Researcher: The target is phosphopyruvate hydratase from Thiothrix sp.

Target sequence: MSKKFLIDSIKARQILDSRGNPTMEVECRLQSNVEARAAVPSGASTGNREAVELRDAEPKHFGGKGVLQAIANINKHIAPIVTGMDCRQQARIDQTMIALDGTPNKAMLGANAILGVSLAAARAAAQVSGLRLYQYLGVPGATRLPVPHMNIPSAF

Starting binder: MDYSKLDYSKMTDEEIIEVFKDMAKQGASLSTMLNAYLKQYPDEDEELEKHFIKVMLKYLEGGYNQ

Predicted structure:
Amino acid sequence: MSKKFLIDSIKARQILDSRGNPTMEVECRLQSNVEARAAVPSGASTGNREAVELRDAEPKHFGGKGVLQAIANINKHIAPIVTGMDCRQQARIDQTMIALDGTPNKAMLGANAILGVSLAAARAAAQVSGLRLYQYLGVPGATRLPVPHMNIPSAF
Amino acid sequence: MDYSKLDYSKMTDEEIIEVFKDMAKQGASLSTMLNAYLKQYPDEDEELEKHFIKVMLKYLEGGYNQ
């Protein structure tokens, strides 16, 4: 039984990046108490982020693309759906969130919300596996990274 | 496609998105797509990582991984 990889909670919050810009942080906590986080820059309007102008935040009407709306979508809608999933099944987690969103452009939940949860889950899986993220993920078809035998070495 | 021969720092957003489409056809997760960046920049330049994440957001918003 692989309870150590099961997602126990997903939470999102606003933080500031190293330049003081608003950023969404997503936390993935596993039933093993491993916790990992991923940060996603604010604003799906790429190349035009005046998100720092949120003095009197407008929580409505940002189409799932604003940081505050993405945070709410993660905490209220994504977290219940992905809790209990195995964080190693990253493609399945992604597809679950994409299906929940239901739009071609990710307008309901927000691309930033979906990406943030995806990355936090992957970082959690890497942490439980004792690998750095790039070692854990491997680029399909092309990775030359050493495969540590910290995984189950005789598994099949 | 041989992903190990790509130099993402010399590609346009659109070229990177075409790579993402190819990875998605092979079942890659979103995190695996970011790994194409992490593999080439293991010391994690924050600004480069943000740019790659923004290209991934553009990919997702364009409806390419339905």

All structures and binding effects here are computed, not measured.

Would the L38V/K39G/M56A/E61K variant be a stronger or a weaker candidate for binding?

Modeller: Stronger, by prediction, so it becomes the template. Val38, in the binder's second helix, trades the target's Leu133 for Tyr134, and Gly39 gives up only marginal contacts. In the third helix, Ala56 still meets the target's Leu115, while Lys61 keeps Ala111 but leaves Ala44. The binder resettles, losing some contacts but gaining a hydrogen bond from Ser31 to the target's Gln90 and a salt bridge from Glu44 to its Arg132. No single mutation can take the credit.

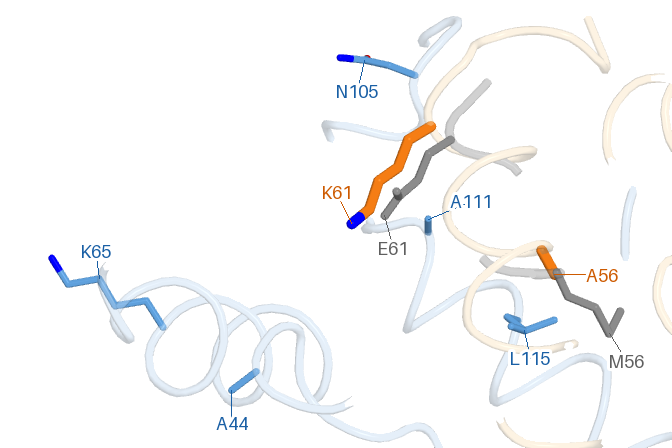
E61K and M56A near the target's Ala44, Ala111 and Leu115, with old side chains gray, new ones orange and target residues blue. In every panel, a dashed line is a polar contact in that particular model; the text follows the consensus of the predictions, so the two can differ.

Researcher: In which direction does Y3T/L30N push predicted binding?

Modeller: Sharply downward, with no reliable placement on the target. The binder's Tyr3 only grazes the target's Thr143, but Leu30 nestles against the target's Asp94, Leu115 and Ser118, its backbone hydrogen-bonding to Asp94. Putting polar asparagine in that hydrophobic contact is the likelier problem.

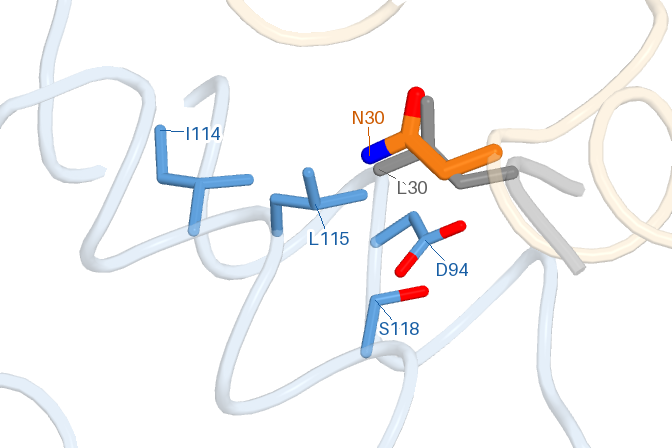
L30N beside the target's Asp94, Leu115 and Ser118.

Researcher: True or false: D2N/I53L weakens predicted binding.

Modeller: True, it becomes weaker. Neutral Asn2 loses the aspartate's salt bridge to the target's Arg144 and hydrogen bond to Thr143. Leu53 keeps the target's Leu115 and adds Pro41, but the binder shifts, breaking its links to Gln90 and Arg132.

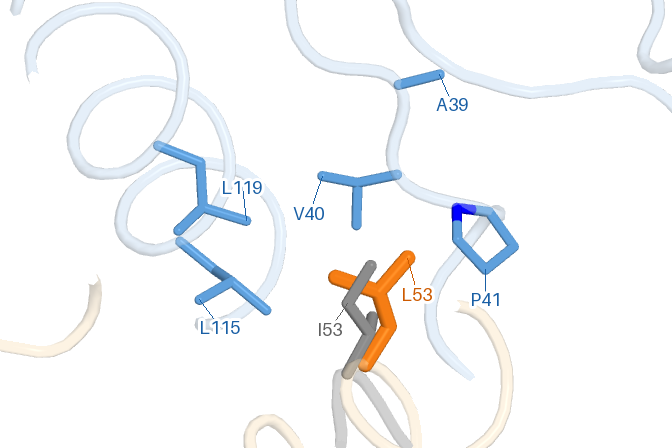
I53L near the target's Pro41 and Leu115.

Researcher: Is E47K/L60P expected to retain, exceed or fall short of the template's binding?

Modeller: It falls far short, and its position is uncertain. The binder's Glu47 has no lasting contact to lose, whereas Leu60 rests against the target's Lys106 and Ala111, with a backbone hydrogen bond to Lys106. Proline probably distorts the third helix there.

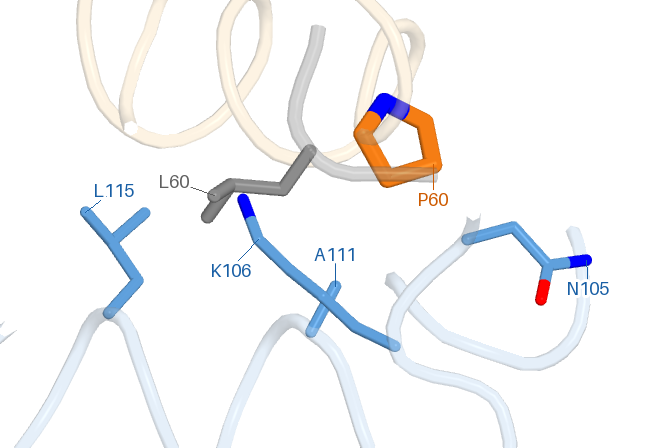
L60P beside the target's Lys106 and Ala111.

Researcher: What is the verdict on S31W/K50Y: tighter, looser or the same?

Modeller: Much looser, as modelled. Trp31 replaces serine's hydrogen bond to the target's Gln90 with packing against Gln90, Ala122, Arg123 and Leu133, and Tyr50 reaches the target's Pro41. Yet the binder moves and loses its bridge to Arg132, so the added bulk may be displacing it.

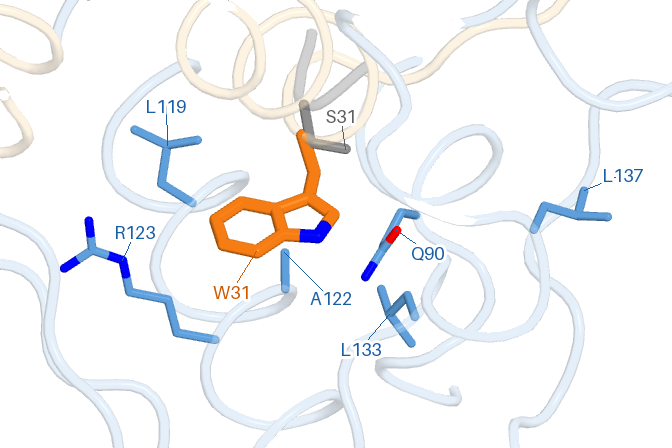
S31W among the target's Gln90, Ala122, Arg123 and Leu133.

Researcher: Would L30P/E49D make a stronger or a weaker candidate?

Modeller: Far weaker, the prediction suggests, with no dependable binding arrangement. Pro30 lacks the backbone NH that probably bonds to the target's Asp94. The binder's Glu49 forms a salt bridge with the target's Arg123 and a hydrogen bond with Tyr134, which shorter aspartate may not reach.

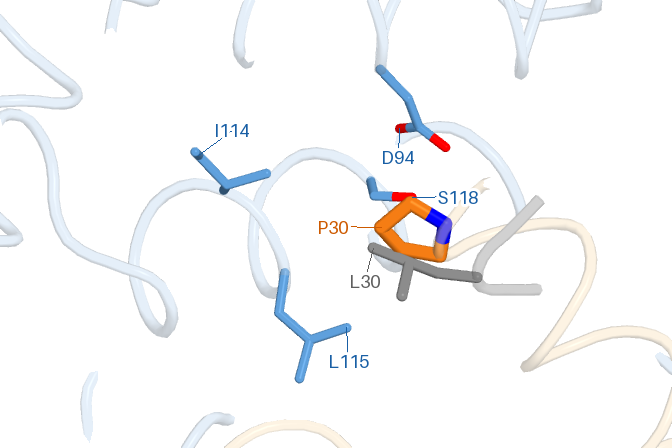
L30P near the target's Asp94, Leu115 and Ser118.

Researcher: Which way does E49D/L57Q/L60E/K61Y move binding?

Modeller: Steeply downward in the prediction, which cannot place the binder with confidence. The binder's Leu57 covers the target's Ala111, Asn112 and Leu115, and Leu60 and Lys61 also meet Ala111. Making both leucines polar plausibly spoils this hydrophobic face, though the other mutations may contribute.

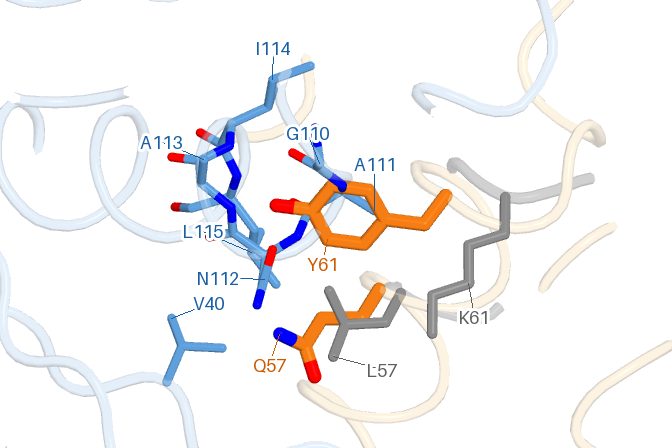
L57Q and K61Y, laid onto the earlier design's pose, near the target's Ala111, Asn112 and Leu115.

Researcher: True or false: S4V/L30E/E44Q/L60F makes a weaker binder.

Modeller: True, it is predicted to be far weaker, with no trustworthy fit. Glu30 would bring negative charge beside the target's Asp94, Gln44 cannot form a salt bridge with Arg132, and Phe60 may crowd Ala111. The binder's Ser4 has little contact to lose.

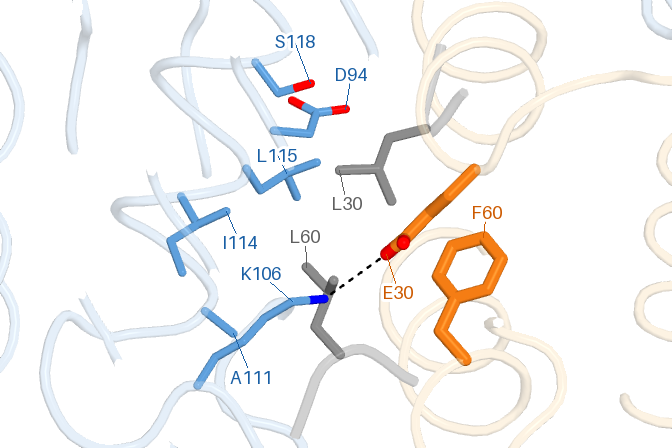
L30E and L60F near the target's Asp94, Lys106, Ala111 and Leu115.

Researcher: Does D2W/S29T/E44R/E49W retain, exceed or fall short of the template's predicted binding?

Modeller: It falls short. Thr29 keeps serine's contacts with the target's Gln90 and Ala91. Trp2 and Trp49 gain packing but sacrifice salt bridges to the target's Arg144 and Arg123, while Arg44 sets a positive charge beside its Arg132. These arginines seem to prefer acidic partners.

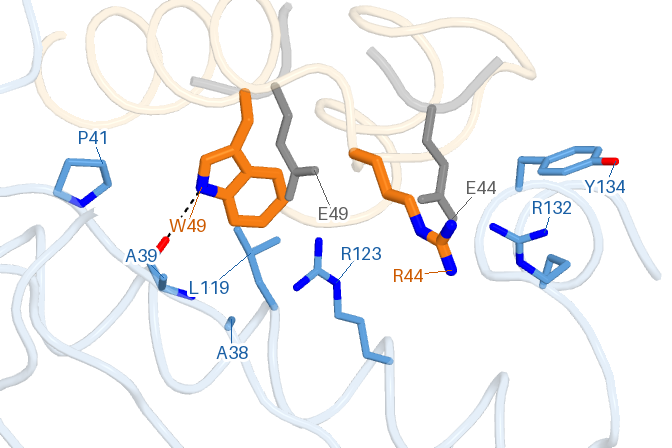
E49W and E44R near the target's Leu119, Arg123 and Arg132.

Researcher: Is D2E/K50E/K54V/L60I tighter, looser or the same?

Modeller: Looser, by prediction. Glu2 keeps its charge but meets the target's Pro146 instead of Thr143 and Arg144, so geometry apparently matters too. The binder's Glu50 and Val54 contribute little contact. Ile60 keeps leucine's partners and adds the target's Leu115, but the binder shifts, losing its bridge to Arg132 and the backbone bond from Gly63 to the target's Pro104.

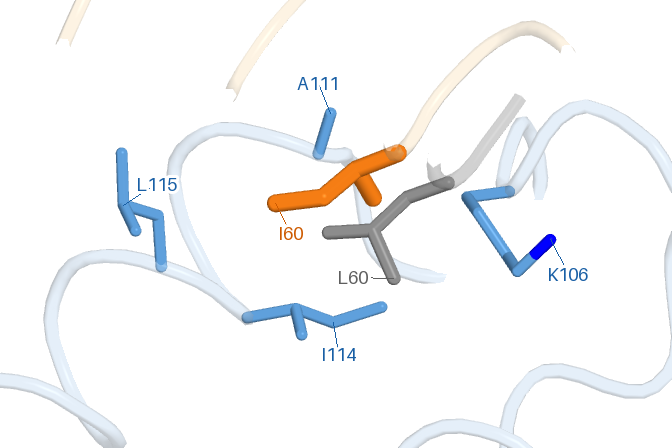
L60I beside the target's Lys106, Ala111 and Leu115.

Researcher: Would L34Y/L60V be a stronger or a weaker candidate?

Modeller: Weaker, the modelling suggests. Tyr34 turns glancing contacts with the target's Leu119 and Leu133 into firmer ones and hydrogen-bonds to Arg123. Val60 keeps the target's Lys106 and Ala111 and adds Ile114. Again the binder moves and releases the target's Arg132 and Pro104, which may outweigh those gains.

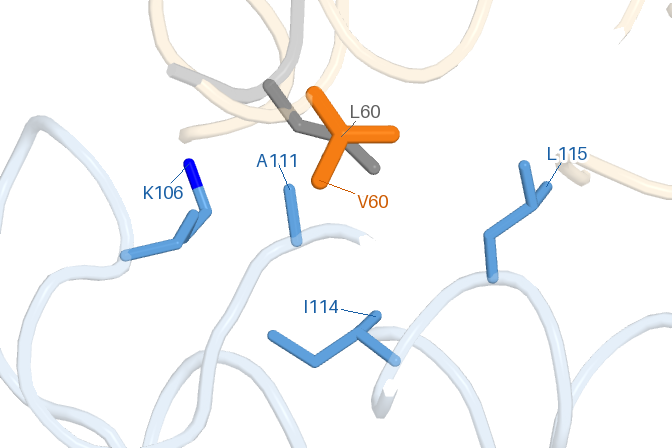
L60V beside the target's Lys106, Ala111 and Ile114.

Researcher: In which direction does M1L/E44G/K50Q/F52Y push predicted binding?

Modeller: Downward. The binder's positions 1, 50 and 52 make faint contact at most, before or after. The clearest loss is the salt bridge to the target's Arg132, which Gly44 cannot make, though the binder also shifts and the cause remains uncertain.

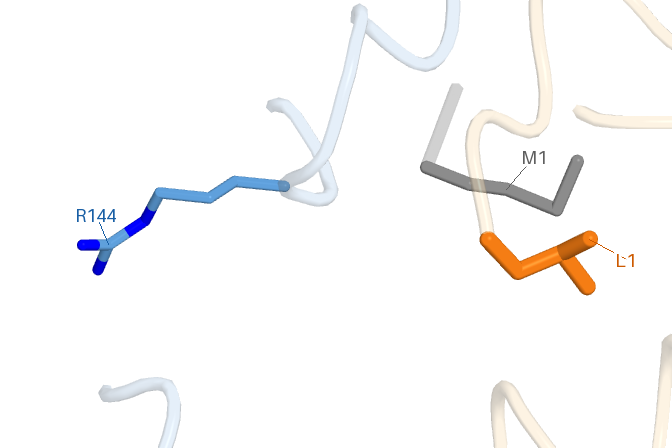
M1L near the target's Arg144.

Researcher: True or false: M1I/L60F lowers predicted binding.

Modeller: True, and greatly, leaving no convincing placement. The binder's Met1 only brushes the target's Thr143 and Arg144, so suspicion falls on Phe60. Both variants carrying it fare this way, suggesting the ring is too bulky beside the target's Lys106 and Ala111.

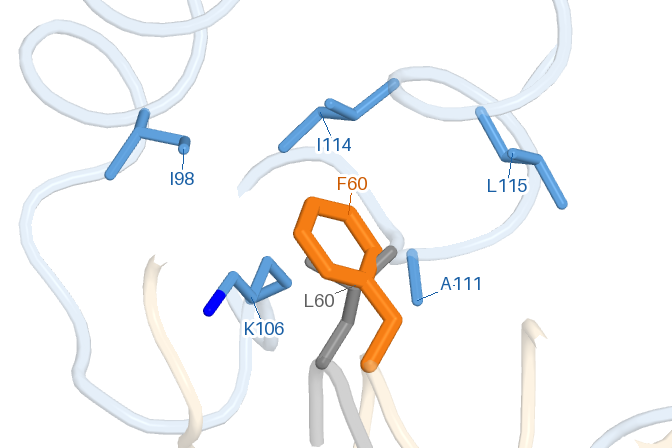
L60F near the target's Lys106, Ala111 and Ile114.

Researcher: Does N35A/Q40H retain, exceed or fall short of the template's predicted binding?

Modeller: It exceeds it and becomes the template. Ala35, in the second helix, still touches the target's Leu137 but gives up asparagine's hydrogen bond to that backbone and its contact with Thr143. The binder's position 40 has no stable contact either way. Although Glu44 loses the target's Arg132, the binder's Met1, Ser4 and Asp22 gain contacts with the target's Pro148, Thr143 and His149, respectively. Perhaps the smaller alanine lets this stretch settle against the binder.

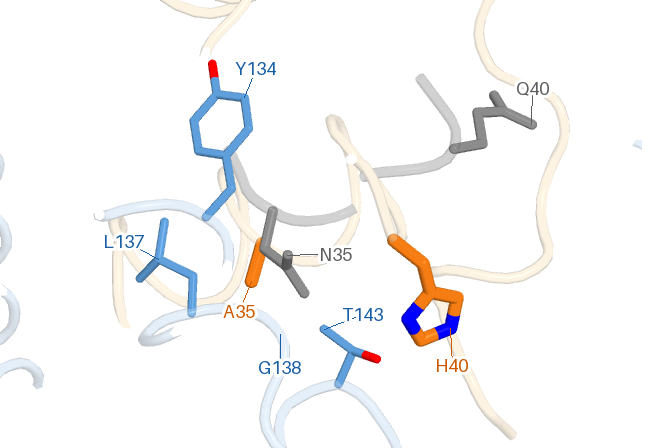
N35A and Q40H near the target's Tyr134, Leu137 and Thr143.

Researcher: What is the verdict on A35N/A36I: tighter, looser or the same?

Modeller: Much looser, as computed. Asn35 still touches the target's Leu137, but Ile36 loses alanine's contact with Thr143. The binder shifts, and its Met1, Tyr3 and Ser4 lose hydrogen bonds to the target's Leu145 and Thr143. Larger side chains here seem to pry that stretch away.

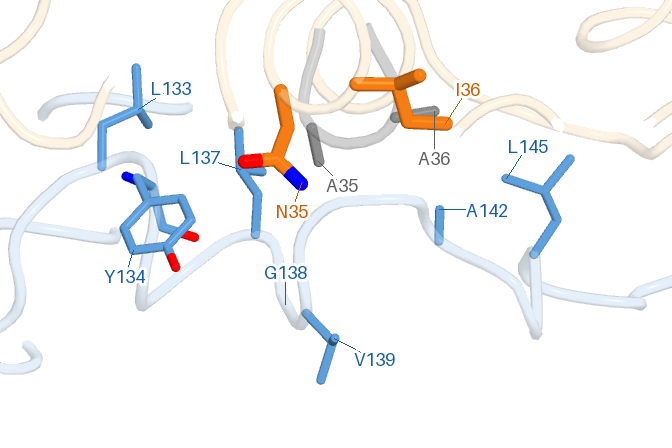
A35N and A36I near the target's Leu137, Ala142 and Leu145.

Researcher: Would D22E/D43S/I53T/G63A be a stronger or a weaker candidate?

Modeller: Weaker, by prediction, and each mutation gives something up. Glu22, in the first helix, loses the target's Pro148 and His149. Ser43 forfeits aspartate's salt bridge to the target's Arg132. Smaller, polar Thr53 only skims the target's Leu115 and leaves Leu119, while Ala63 loses the backbone bond to Pro104.

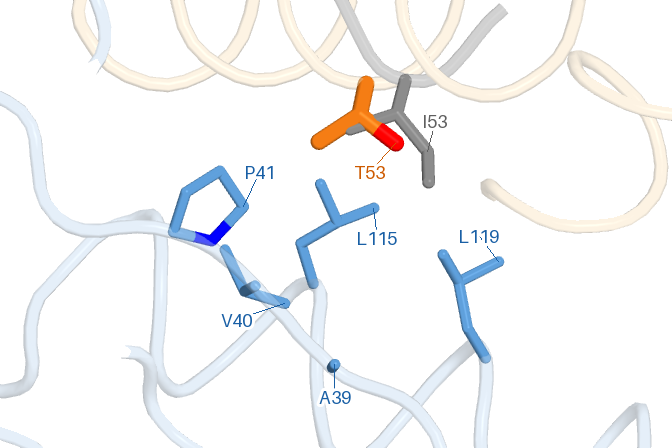
I53T near the target's Pro41, Leu115 and Leu119.

Researcher: Which way does Y3W/Q26Y/E49K/K61R move predicted binding?

Modeller: Downward, and the binder shifts. Trp3 and Tyr26 lose contact with the target's Leu145, along with hydrogen bonds to the backbone of Thr143 and Val147. Lys49 replaces a salt bridge to the target's Arg123 with likely repulsion. Arg61 simply keeps the contact with the target's Ala111.

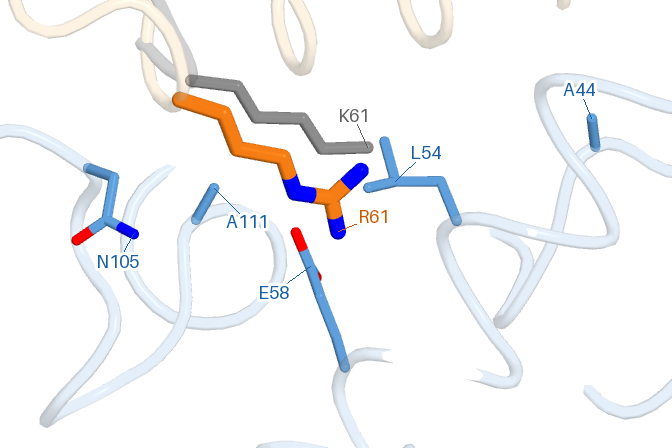
K61R near the target's Ala44 and Ala111.

Researcher: True or false: L34I/A35N weakens predicted binding.

Modeller: True. Ile34 trades the target's Leu137 for Leu115, and Asn35 adds Leu133. The binder repositions, and its Met1 and Asp2 lose bonds to the target's Leu145 and Thr143. Both variants restoring Asn35 loosen the N-terminus, which supports alanine there without isolating its effect.

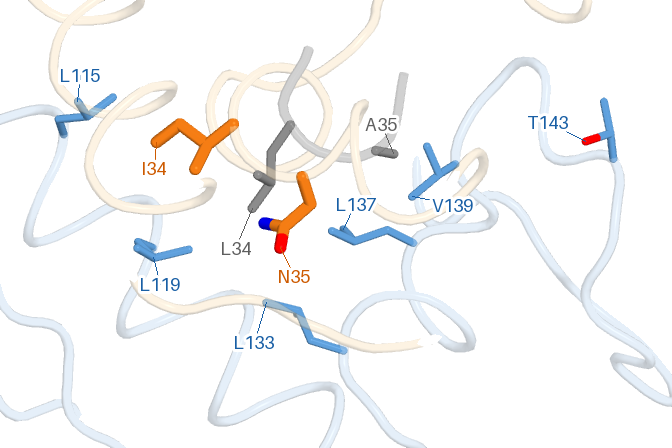
A35N and L34I near the target's Leu115, Leu133 and Leu137.

Researcher: Does L6M/M23T/V38S/E49W retain, exceed or fall short of the template's predicted binding?

Modeller: It falls far short. Met6, Thr23 and Ser38 lose or weaken hydrophobic contacts with the target's Phe156, Leu145 and Tyr134, respectively. Trp49 lies against the target's Leu119 and Arg123 but lacks glutamate's polar bonds. The binder shifts, and its N-terminus again loses contacts.

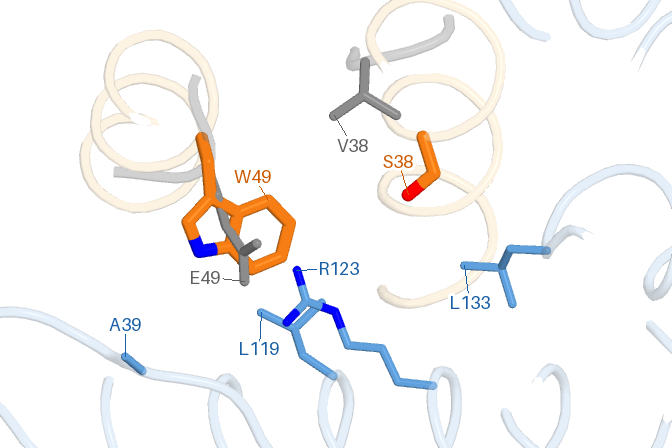
E49W and V38S, with the old binder laid onto the new pose, near the target's Leu119, Arg123 and Leu133.

Researcher: Which design is best overall?

Modeller: The one carrying N35A/L38V/K39G/Q40H/M56A/E61K. Its interface is modelled confidently, and it is predicted to bind far better than the starting design.

Final binder: MDYSKLDYSKMTDEEIIEVFKDMAKQGASLSTMLAAYVGHYPDEDEELEKHFIKVALKYLKGGYNQ

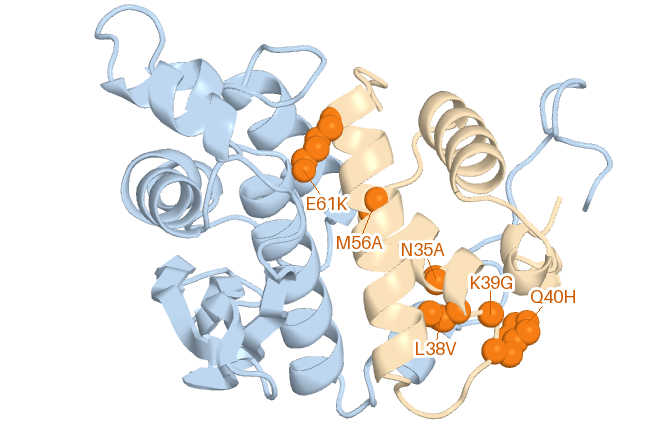
The final complex, with the target pale blue, the binder pale orange and side chains differing from the start as orange spheres.

Researcher: What does this target want from a binder?

Modeller: The predictions favor aliphatic side chains around the target's Ala111 and Leu115: leucines at binder positions 30, 57 and 60, and isoleucine at 53. Variants with polar residues or proline among these fare worse, as do those with phenylalanine, isoleucine or valine at 60.

They also favor acidic partners for the target's arginines: the binder's Asp2 for Arg144, Asp43 for Arg132, and Glu44 and Glu49 for Arg123. Small residues at binder positions 31, 35 and 36 appear to allow a close approach. The binder's N-terminus and first helix can then hydrogen-bond along the target's Thr143 to His149, while its Leu6, Met23 and Val38 cover the target's Phe156, Leu145 and Tyr134.

Most of these preferences are inferred from combined mutations. Together they argue against positive charge facing the arginines, and against bulk that gains local contact while displacing the rest of the binder.